Side-chain substitutions in a minibinder designed against Immunity protein 50

Target, Immunity protein 50 (possibly a single domain of it): MNVKVADILDENRVVVQVERNEFIAEWDGDKPERNESYAVEMDIDDELIWKTNICFSSENDNVIIQKDKGIKIVAKLDYNSEDNLATLKVYDSIVLIDIEGIKQDISNEWVEINCDSIRVSNINL

Starting minibinder, 65 residues: MLTFYSLYIKTPDGDVVVILILDDNKEWYIIDDDGEVEPLDLREIKELKKERSDVKIKIELIEEV

Predicted starting complex, target first:
């Protein structure tokens, strides 16, 4: 995923821009420069619990948006109960996640995640 | 429909870029250095990330066919 670092808040936190939205992320890696773009790995640090902080969404477009408390993510989910593998398609990126309490197969359905922390790791070569 | 992704793995020893394929049955495949298509279990990639904190992984869409 490519992000723009719109601002640097402190040693560990940045404001990143993805598409039209900004959100505060934990930055992992070498210190970024303001207004520079980076290829990043994105991780959701929260424990995801089905129907608690991850549920079906009626929205059908990717969004990552800063809220007063936490971050809202809307993305497509694929979950296979046979192998217990959950994948999020966030824009053009696949994010591997663990979901607790999910009991059904999900095929390419929109979900909403409300989390406290997103970590972005700089992987520019 | 087949969907092609790049799997990028960054390690201290070097970087690996390979192509992943997702088919209509939600099955994942990897194309190795010889061009052979093999089944891939994405849990292996997830476990690699958990086992090595010095590894960064990016999976990005290339093309849908």
């Amino acid at each position: 995923m490519n992000v723009k670092v719109a601002d640097i808040l402190d040693e560990n936190r940045v404001v990143v821009q993805v598409e039209r939205n900004e959100f505060i992320a934990e930055w992992d890696g070498d210190k970024p420069e303001r207004n520079e773009s980076y290829a990043v790995e994105m991780d959701i640090d929260d424990e995801l619990i089905w129907k608690t902080n991850i549920c079906f969404s009626s929205e059908n477009d990717n969004v990552i948006i800063q809220k007063d408390k936490g971050i809202k993510i809307v993305a497509k989910l694929d979950y296979n109960s046979e192998d217990n593998l959950a994948t999020l398609k966030v824009y053009d990126s696949i994010v591997l996640i663990d979901i607790e309490g999910i009991k059904q197969d999900i095929s390419n359905e929109w979900v909403e995640i409300n989390c406290d922390s997103i970590r972005v790791s700089n992987i520019n070569l | 429909m087949l969907t092609f992704y790049s799997l990028y793995i960054k390690t201290p020893d070097g970087d690996v870029v390979v192509i992943l394929i997702l088919d209509d049955n939600k099955e994942w495949y990897i194309i190795d250095d010889d061009g052979e298509v093999e089944p891939l279990d994405l849990r292996e990639i997830k476990e690699l990330k958990k086992e090595r904190s010095d590894v960064k992984i990016k999976i990005e869409l290339i093309e849908e066919v």

The site combined a hydrophobic strand surface (target Leu85, Ile94 and Leu96), a nonpolar C-terminal patch (Ile123 and Leu125) and many acidic residues. In the starting design, the binder's fifth strand paired with the target backbone, Ile59 with target Ile94 and Leu61 with target Asp92. The binder's helix laid Leu42 against target Leu85, and Ile45 and Lys46 against target Leu96. Salt bridges joined binder Lys26 to target Asp78, Lys46 to Asp98, Lys49 to Glu41 and Asp43, and Lys56 to Asp28.

Nothing was measured in the laboratory: all structures were predicted, and each effect was judged from a computed score for the interface. Each mutant was made from, and compared with, the current lead, which at first was the starting design. Substitutions always refer to the binder.

Leu42 to His, in the helix, ranked far worse. The leucine had rested against target Leu85, but the mutant could not be placed reliably on the target, so its contacts were unknown. A polar imidazole was probably a poor replacement for an aliphatic side chain on this hydrophobic surface.

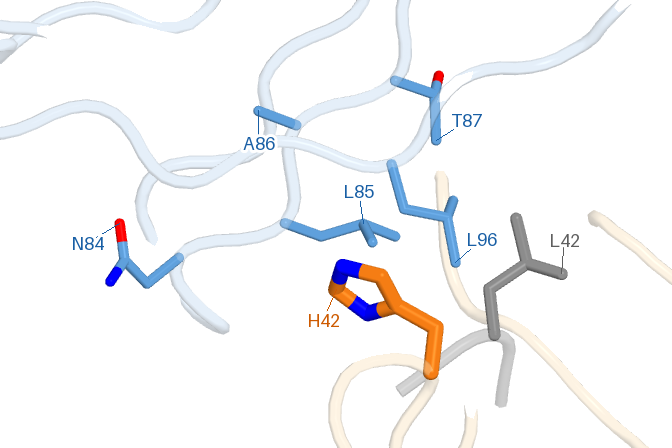
Leu42 to His near target Leu85, Thr87 and Leu96, with the old side chain in gray, the new one in orange and target residues in blue. Each close-up shows one of several predicted models, with close polar atoms joined by dashes; only those that persist from model to model count as bonds in the text.

The combination of Leu42 to Ser, Ile59 to Val and Glu60 to Gln was predicted to impair binding severely. Again, no trustworthy complex emerged. Serine and valine offered less nonpolar surface at positions that had faced target Leu85 and Ile94, while glutamine removed the charge from a side chain that had hydrogen-bonded to target Met1 and Ser93. Weaker hydrophobic packing was a plausible cause, although no single substitution could be blamed.

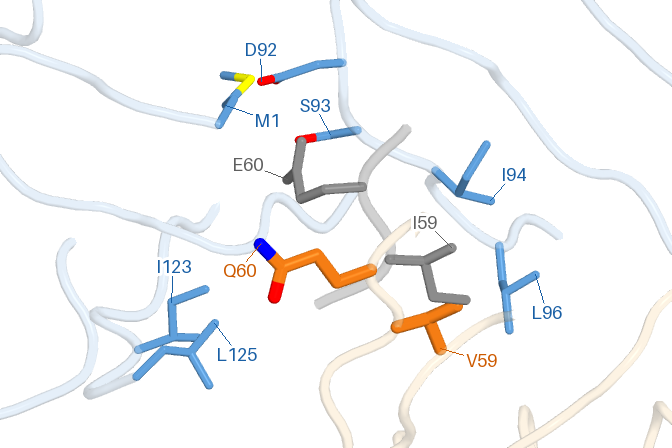
Ile59 to Val and Glu60 to Gln, with target Met1, Ser93 and Ile94.

Glu60 to Asp, in the fifth strand, left predicted binding unchanged. The shorter acid kept the hydrogen bonds to target Ser93 and the backbone of target Met1, but no longer packed against Ser93. Elsewhere, binder Lys10 gained a hydrogen bond to the backbone of target Ile123. Either length of acidic side chain appeared adequate, and the current lead kept Glu60.

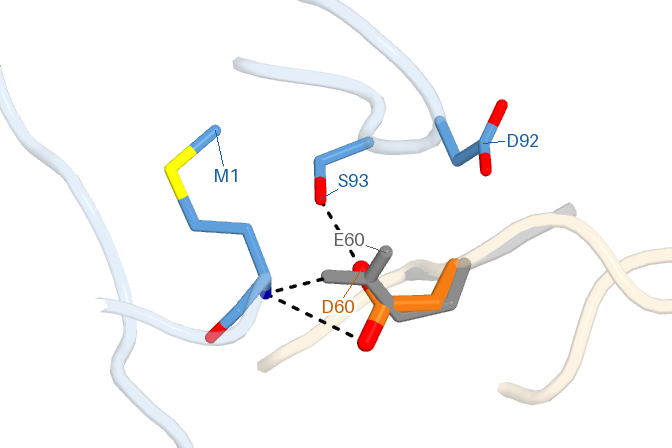
Glu60 to Asp, with target Met1, Asp92 and Ser93.

Lys26 to Gly, in the third strand, ranked about the same as the current lead and was not kept. It removed a salt bridge to target Asp78 and a hydrogen bond to target Ser107, while binder Trp28 came into contact with target Ile94. Either the lysine's polar contacts were worth little, or the new packing offset their loss.

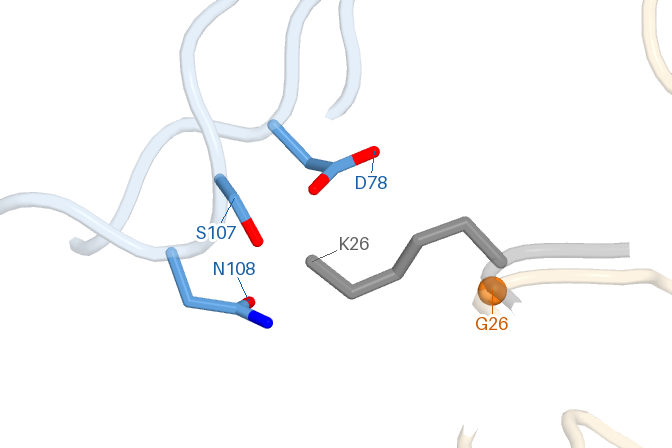
Lys26 to Gly, with target Asp78, Ser107 and Asn108.

Changing Arg43 to Lys in the helix made no appreciable difference to the score. Arginine had hydrogen-bonded to the backbone of target Asp83 and lain against both Asp83 and Leu85. Lysine preserved only the packing with Asp83, and binder Lys26 settled against target Asp78. The arginine's additional contacts seemed dispensable, and the starting design remained the current lead.

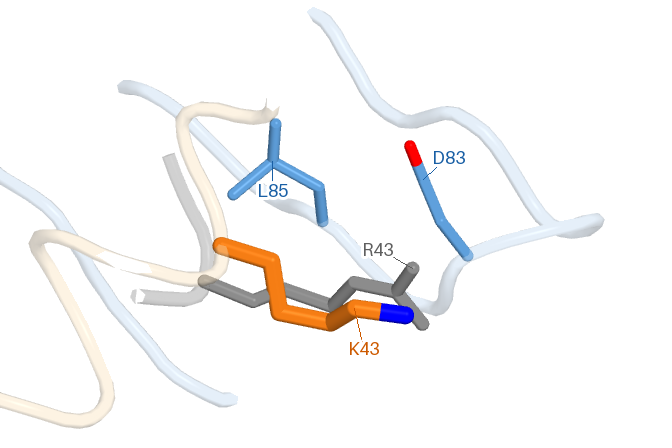
Arg43 to Lys, with target Asp83 and Leu85.

Lys26 to Arg was predicted to boost binding. Where lysine had reached target Asp78 and Ser107, arginine formed salt bridges with both Asp78 and Asp105, hydrogen-bonded to the backbones of Tyr79 and Ile106, and lay against Ser107. Its broad guanidinium group can donate hydrogen bonds in several directions, which probably suited this cluster of carboxylates and backbone carbonyls. Since lysine had done no better than glycine, positive charge alone seemed insufficient. This mutant became the current lead.

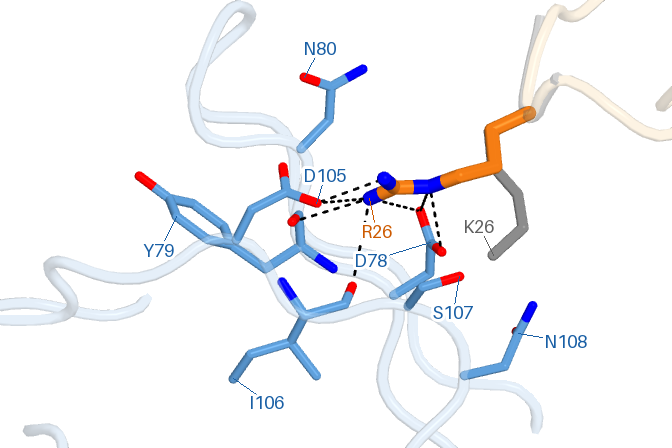
Lys26 to Arg, with target Asp78, Tyr79, Asp105, Ile106 and Ser107.

Ile57 to Val, in the fifth strand, was neither superior nor inferior by the score and was set aside. Both residues hydrogen-bonded to target Glu41 through their own backbone, an interaction that the loss of one side-chain carbon would not be expected to disturb.

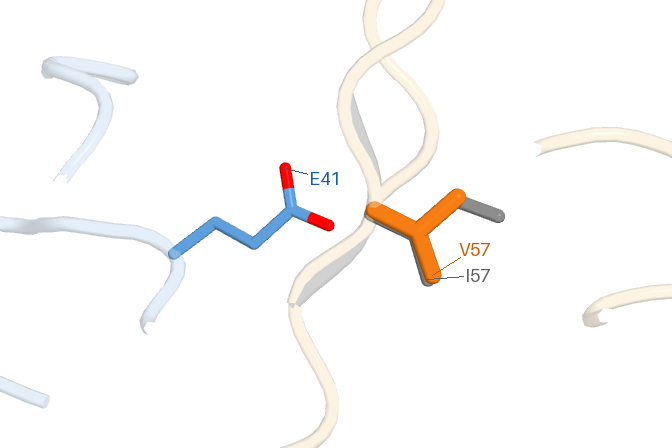
Ile57 to Val, with target Glu41.

A mutant combining Val16 to Ile, Ile57 to Val and Glu60 to Asp ranked level with the current lead. Position 16, in the second strand, had no lasting contact with the target as either residue. Val57 kept the backbone hydrogen bond to target Glu41, and Asp60 kept those to target Met1 and Ser93. Packing was lost between position 60 and Ser93, and between binder Tyr8 and target Leu125, at no evident net cost. The current lead was retained.

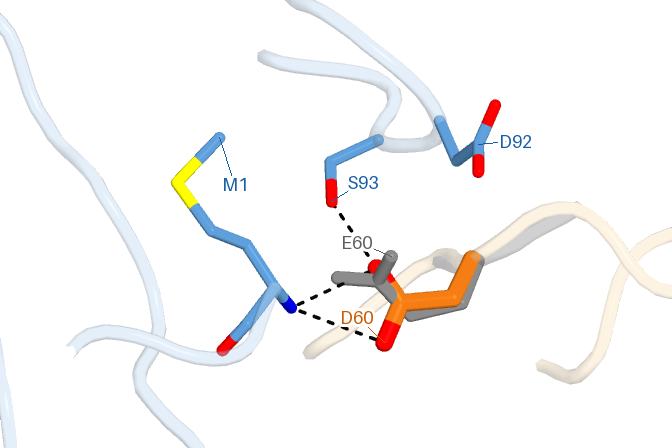
Glu60 to Asp in the combined mutant, with target Met1, Asp92 and Ser93.

When Leu42 to His was made in the Arg26 background, predicted binding was greatly reduced. This time a complex could be modelled, in which histidine still touched target Leu85 and added a hydrogen bond to target Asp83. Its neighbours in the helix, however, lost contacts: Arg43 gave up its hydrogen bond to the target Asp83 backbone and its packing with Leu85, and Lys46 came away from target Leu96. The ring may have unsettled the seating of the helix, a cost that a new hydrogen bond did not repay.

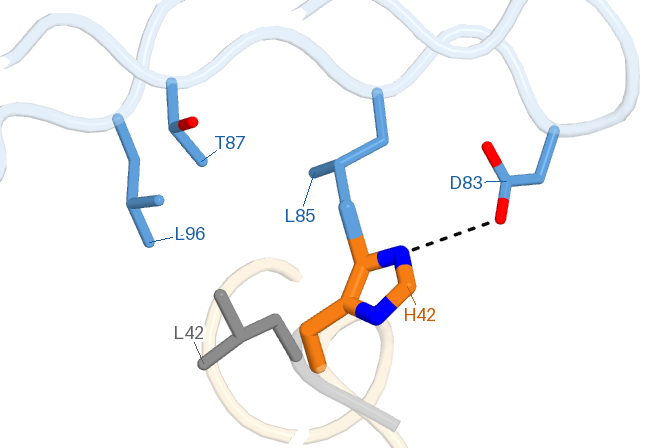
Leu42 to His, with target Asp83, Leu85, Thr87 and Leu96.

Glu63 to Lys had no clear effect on predicted binding and was not carried forward. Neither residue, near the end of the fifth strand, engaged the target persistently. Although the site was acidic, added positive charge seemed to be of little use without a partner in reach.

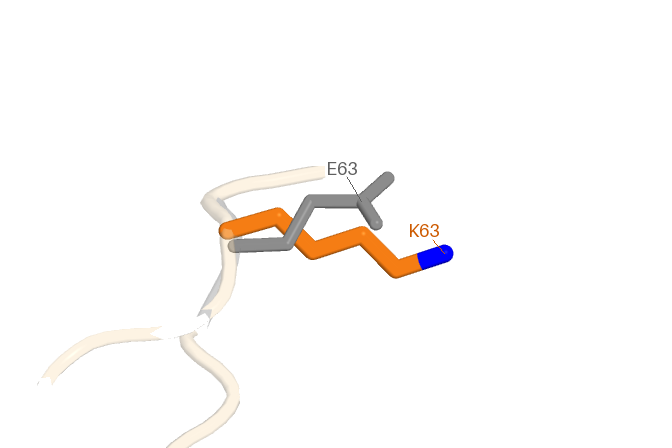
Glu63 to Lys, with no target residue near enough to be drawn.

Together, Val16 to Ile, Ile57 to Val and Lys58 to Met were predicted to improve binding. Lys58 had leaned only on target Ile123, whereas methionine also reached target Ala39 and Val40. Ile16 stayed out of the interface, Val57 lost its backbone hydrogen bond and merely grazed target Glu41 and Ile123, and binder Trp28 met target Ile94. Because the substitutions at 16 and 57 had brought no gain earlier, Met58 was the likeliest source of the improvement, though it was never tested alone. A flexible, uncharged side chain would suit this nonpolar patch better than one ending in an ammonium group. All three substitutions passed into the current lead.

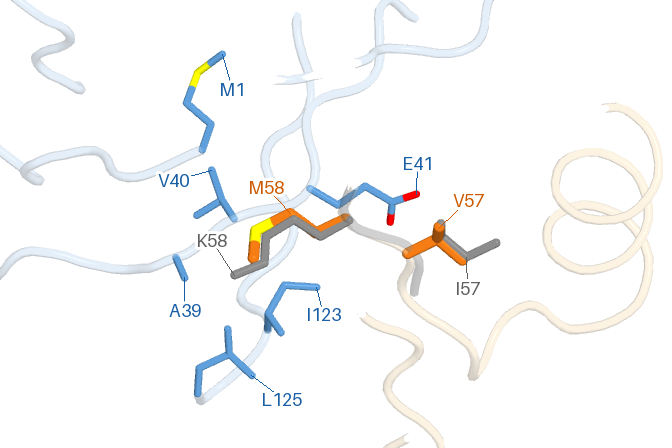
Lys58 to Met and Ile57 to Val, with target Ala39, Val40, Glu41 and Ile123.

The mutant carrying Lys56 to Tyr, Val57 to Trp and Glu60 to Ile was far inferior by the score. Tyr56 still touched target Ser121 but lacked the salt bridge to Asp28 and the contact with Ile123. Ile60 lay against target Ser93 without the hydrogen bonds to that residue and Met1. Trp57 restored the backbone hydrogen bond to target Glu41 and reached target Leu96, which binder Ile45 no longer touched. Lost polar pairings and crowding by the indole were both plausible causes, and they could not be separated.

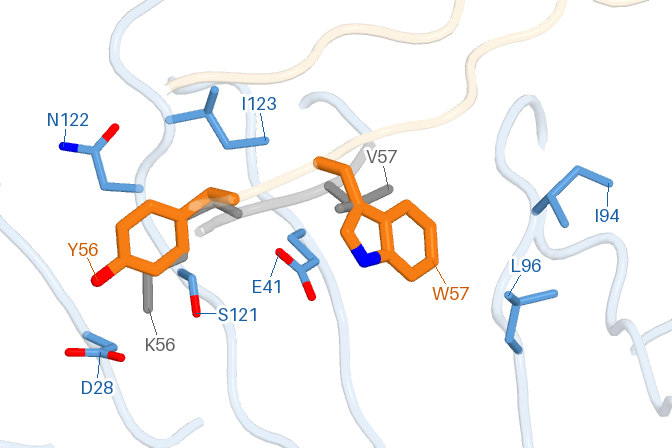
Lys56 to Tyr and Val57 to Trp, with target Asp28, Glu41, Leu96, Ser121 and Ile123.

Tyr5 to Trp, Arg26 to Gly and Leu61 to Lys, made together, ranked worse. Trp5 preserved the contact with target Ile94 and extended it to Ser93, and Lys61 maintained the backbone pairing and packing with target Asp92. Gly26 lost the whole arginine network around target Asp78 and Asp105. In the binder's helix, Arg43 lost its hydrogen bond to target Asp83, and Lys46 its contact with target Leu96. The earlier results at position 26 pointed to the missing arginine as a probable cause, without excluding the other substitutions.

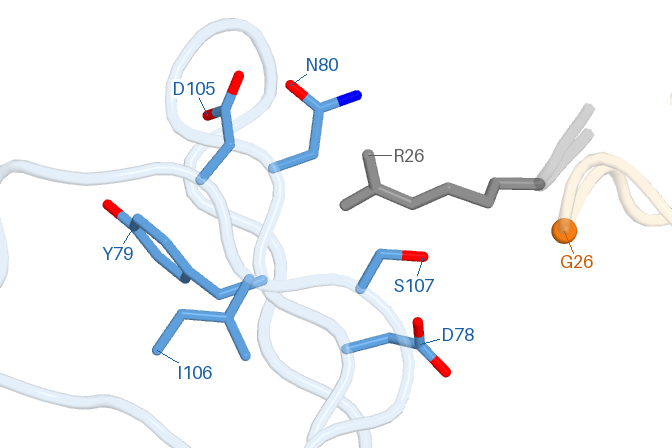
Arg26 to Gly, with target Asp78, Tyr79, Asp105, Ile106 and Ser107.

With Arg43 to Ala, predicted binding was essentially unchanged, and the current lead stood. Alanine only brushed target Asp83 and Leu85, and the hydrogen bond to the Asp83 backbone disappeared. Other helix contacts shifted: binder Leu42 replaced Ile45 against target Leu96, Lys46 hydrogen-bonded to the backbone of target Asn84, and binder Glu47 drew near the similarly charged target Asp98. Taken with the lysine mutant, this suggested that position 43 was much more tolerant than position 42.

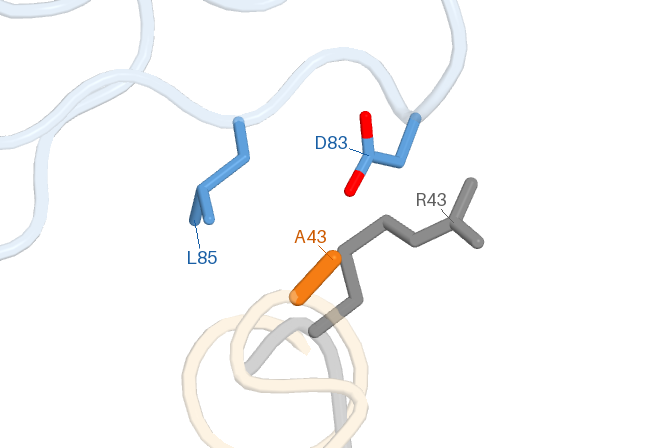
Arg43 to Ala, with target Asp83 and Leu85.

Combining Lys46 to Leu, Lys56 to Glu and Leu61 to Arg was predicted to diminish binding. Leu46 stayed against target Leu96 but lost the salt bridge to Asp98 and the hydrogen bond to the Ile97 backbone. Glu56 kept its packing and hydrogen-bonded to target Ser121, yet replaced a salt bridge with a negative charge beside target Asp28 and Glu41. Arg61 preserved the pairing with target Asp92, and binder Arg43 moved from target Asp83 to Asn84 and Asp98. A poorer charge match with the acidic surface was the likely explanation, though each substitution's share was unknown.

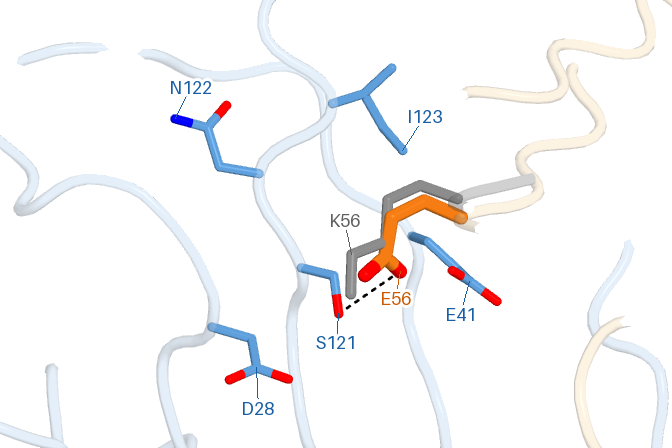
Lys56 to Glu, with target Asp28, Glu41, Ser121 and Ile123.

A mutant with Leu42 to Trp, Val57 to Asn and Met58 to Phe ranked far worse. It yielded no dependable binding arrangement, so new contacts could not explain the result. In the current lead, Leu42 had met target Leu85, Met58 had covered target Ala39, Val40 and Ile123, and Val57 had made only glancing contact. Rigid aromatic rings may have fitted poorly, and asparagine is less favorable than valine within a strand.

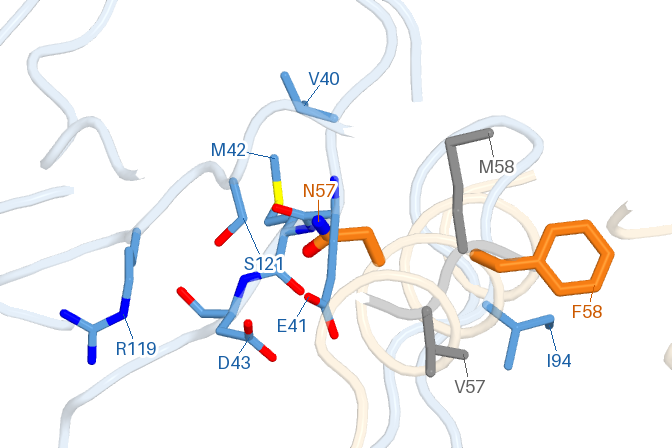
Met58 to Phe and Val57 to Asn, overlaid on the earlier design's pose, with target Val40, Glu41, Ile94 and Ser121.

Asp15 to Asn, Glu27 to Lys and Glu60 to Asp together ranked on a par with the current lead and were not adopted. Positions 15 and 27 had lacked stable contacts, and the new residues only skimmed the target, Asn15 at Ile123 and Asn124, and Lys27 at Asp83. Asp60 again held the hydrogen bonds to target Met1 and Ser93, and binder Arg26 added a contact with target Asn80. Removing negative charge at the margins appeared to offer little.

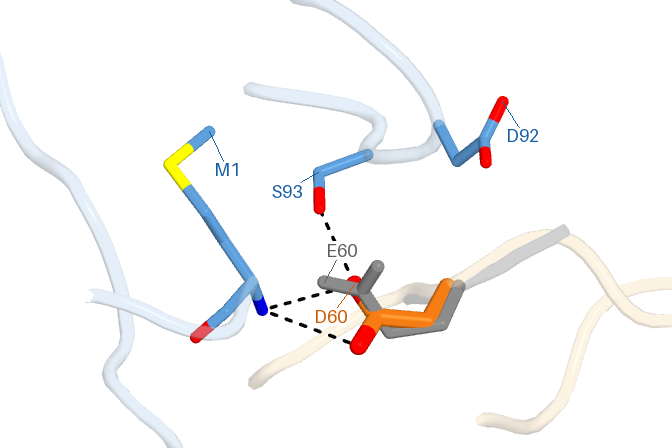
Glu60 to Asp in this mutant, with target Met1, Asp92 and Ser93.

The best design overall carried Val16 to Ile, Lys26 to Arg, Ile57 to Val and Lys58 to Met. It ranked far better than the starting design, and its interface was predicted with confidence.

Its sequence was: MLTFYSLYIKTPDGDIVVILILDDNREWYIIDDDGEVEPLDLREIKELKKERSDVKVMIELIEEV

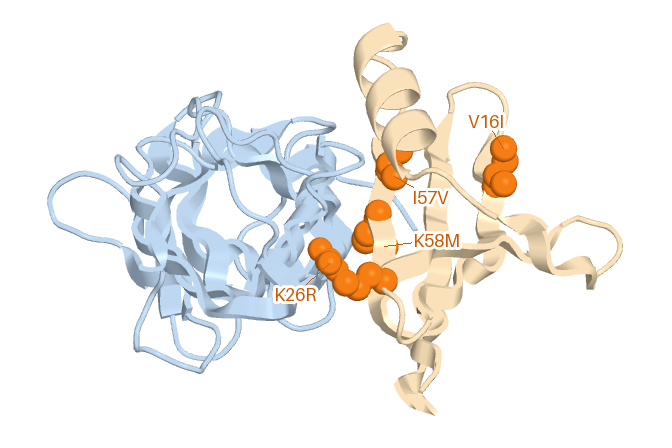
The whole final complex, with the target in pale blue, the binder in pale orange and the side chains that differ from the start as orange spheres.

The predictions favored a binder that paired a strand with target Asp92 and Ile94, covered the adjacent hydrophobic surface, and placed basic side chains within reach of specific target acids. Arginine was preferred at binder position 26, where it engaged target Asp78, Asp105 and the nearby backbone. Leucine was favored at 42, against target Leu85, and methionine appeared to suit 58, against target Ala39, Val40 and Ile123. Lys46 and Lys56 seemed worth keeping opposite target Asp98 and Asp28, although that evidence came from combined substitutions. Position 60 accepted either glutamate or aspartate. Binder Ile45, Lys49 and Ile59 also lay in the interface but were never varied alone, while positions 43 and 63 tolerated the changes tried.

The predictions argued most directly against histidine at 42, and every other mutant that replaced this leucine also ranked far worse. They also disfavored combinations that removed Arg26, stripped the lysines facing target acids, put an acid at 56, or brought large aromatic side chains into positions 56 to 58.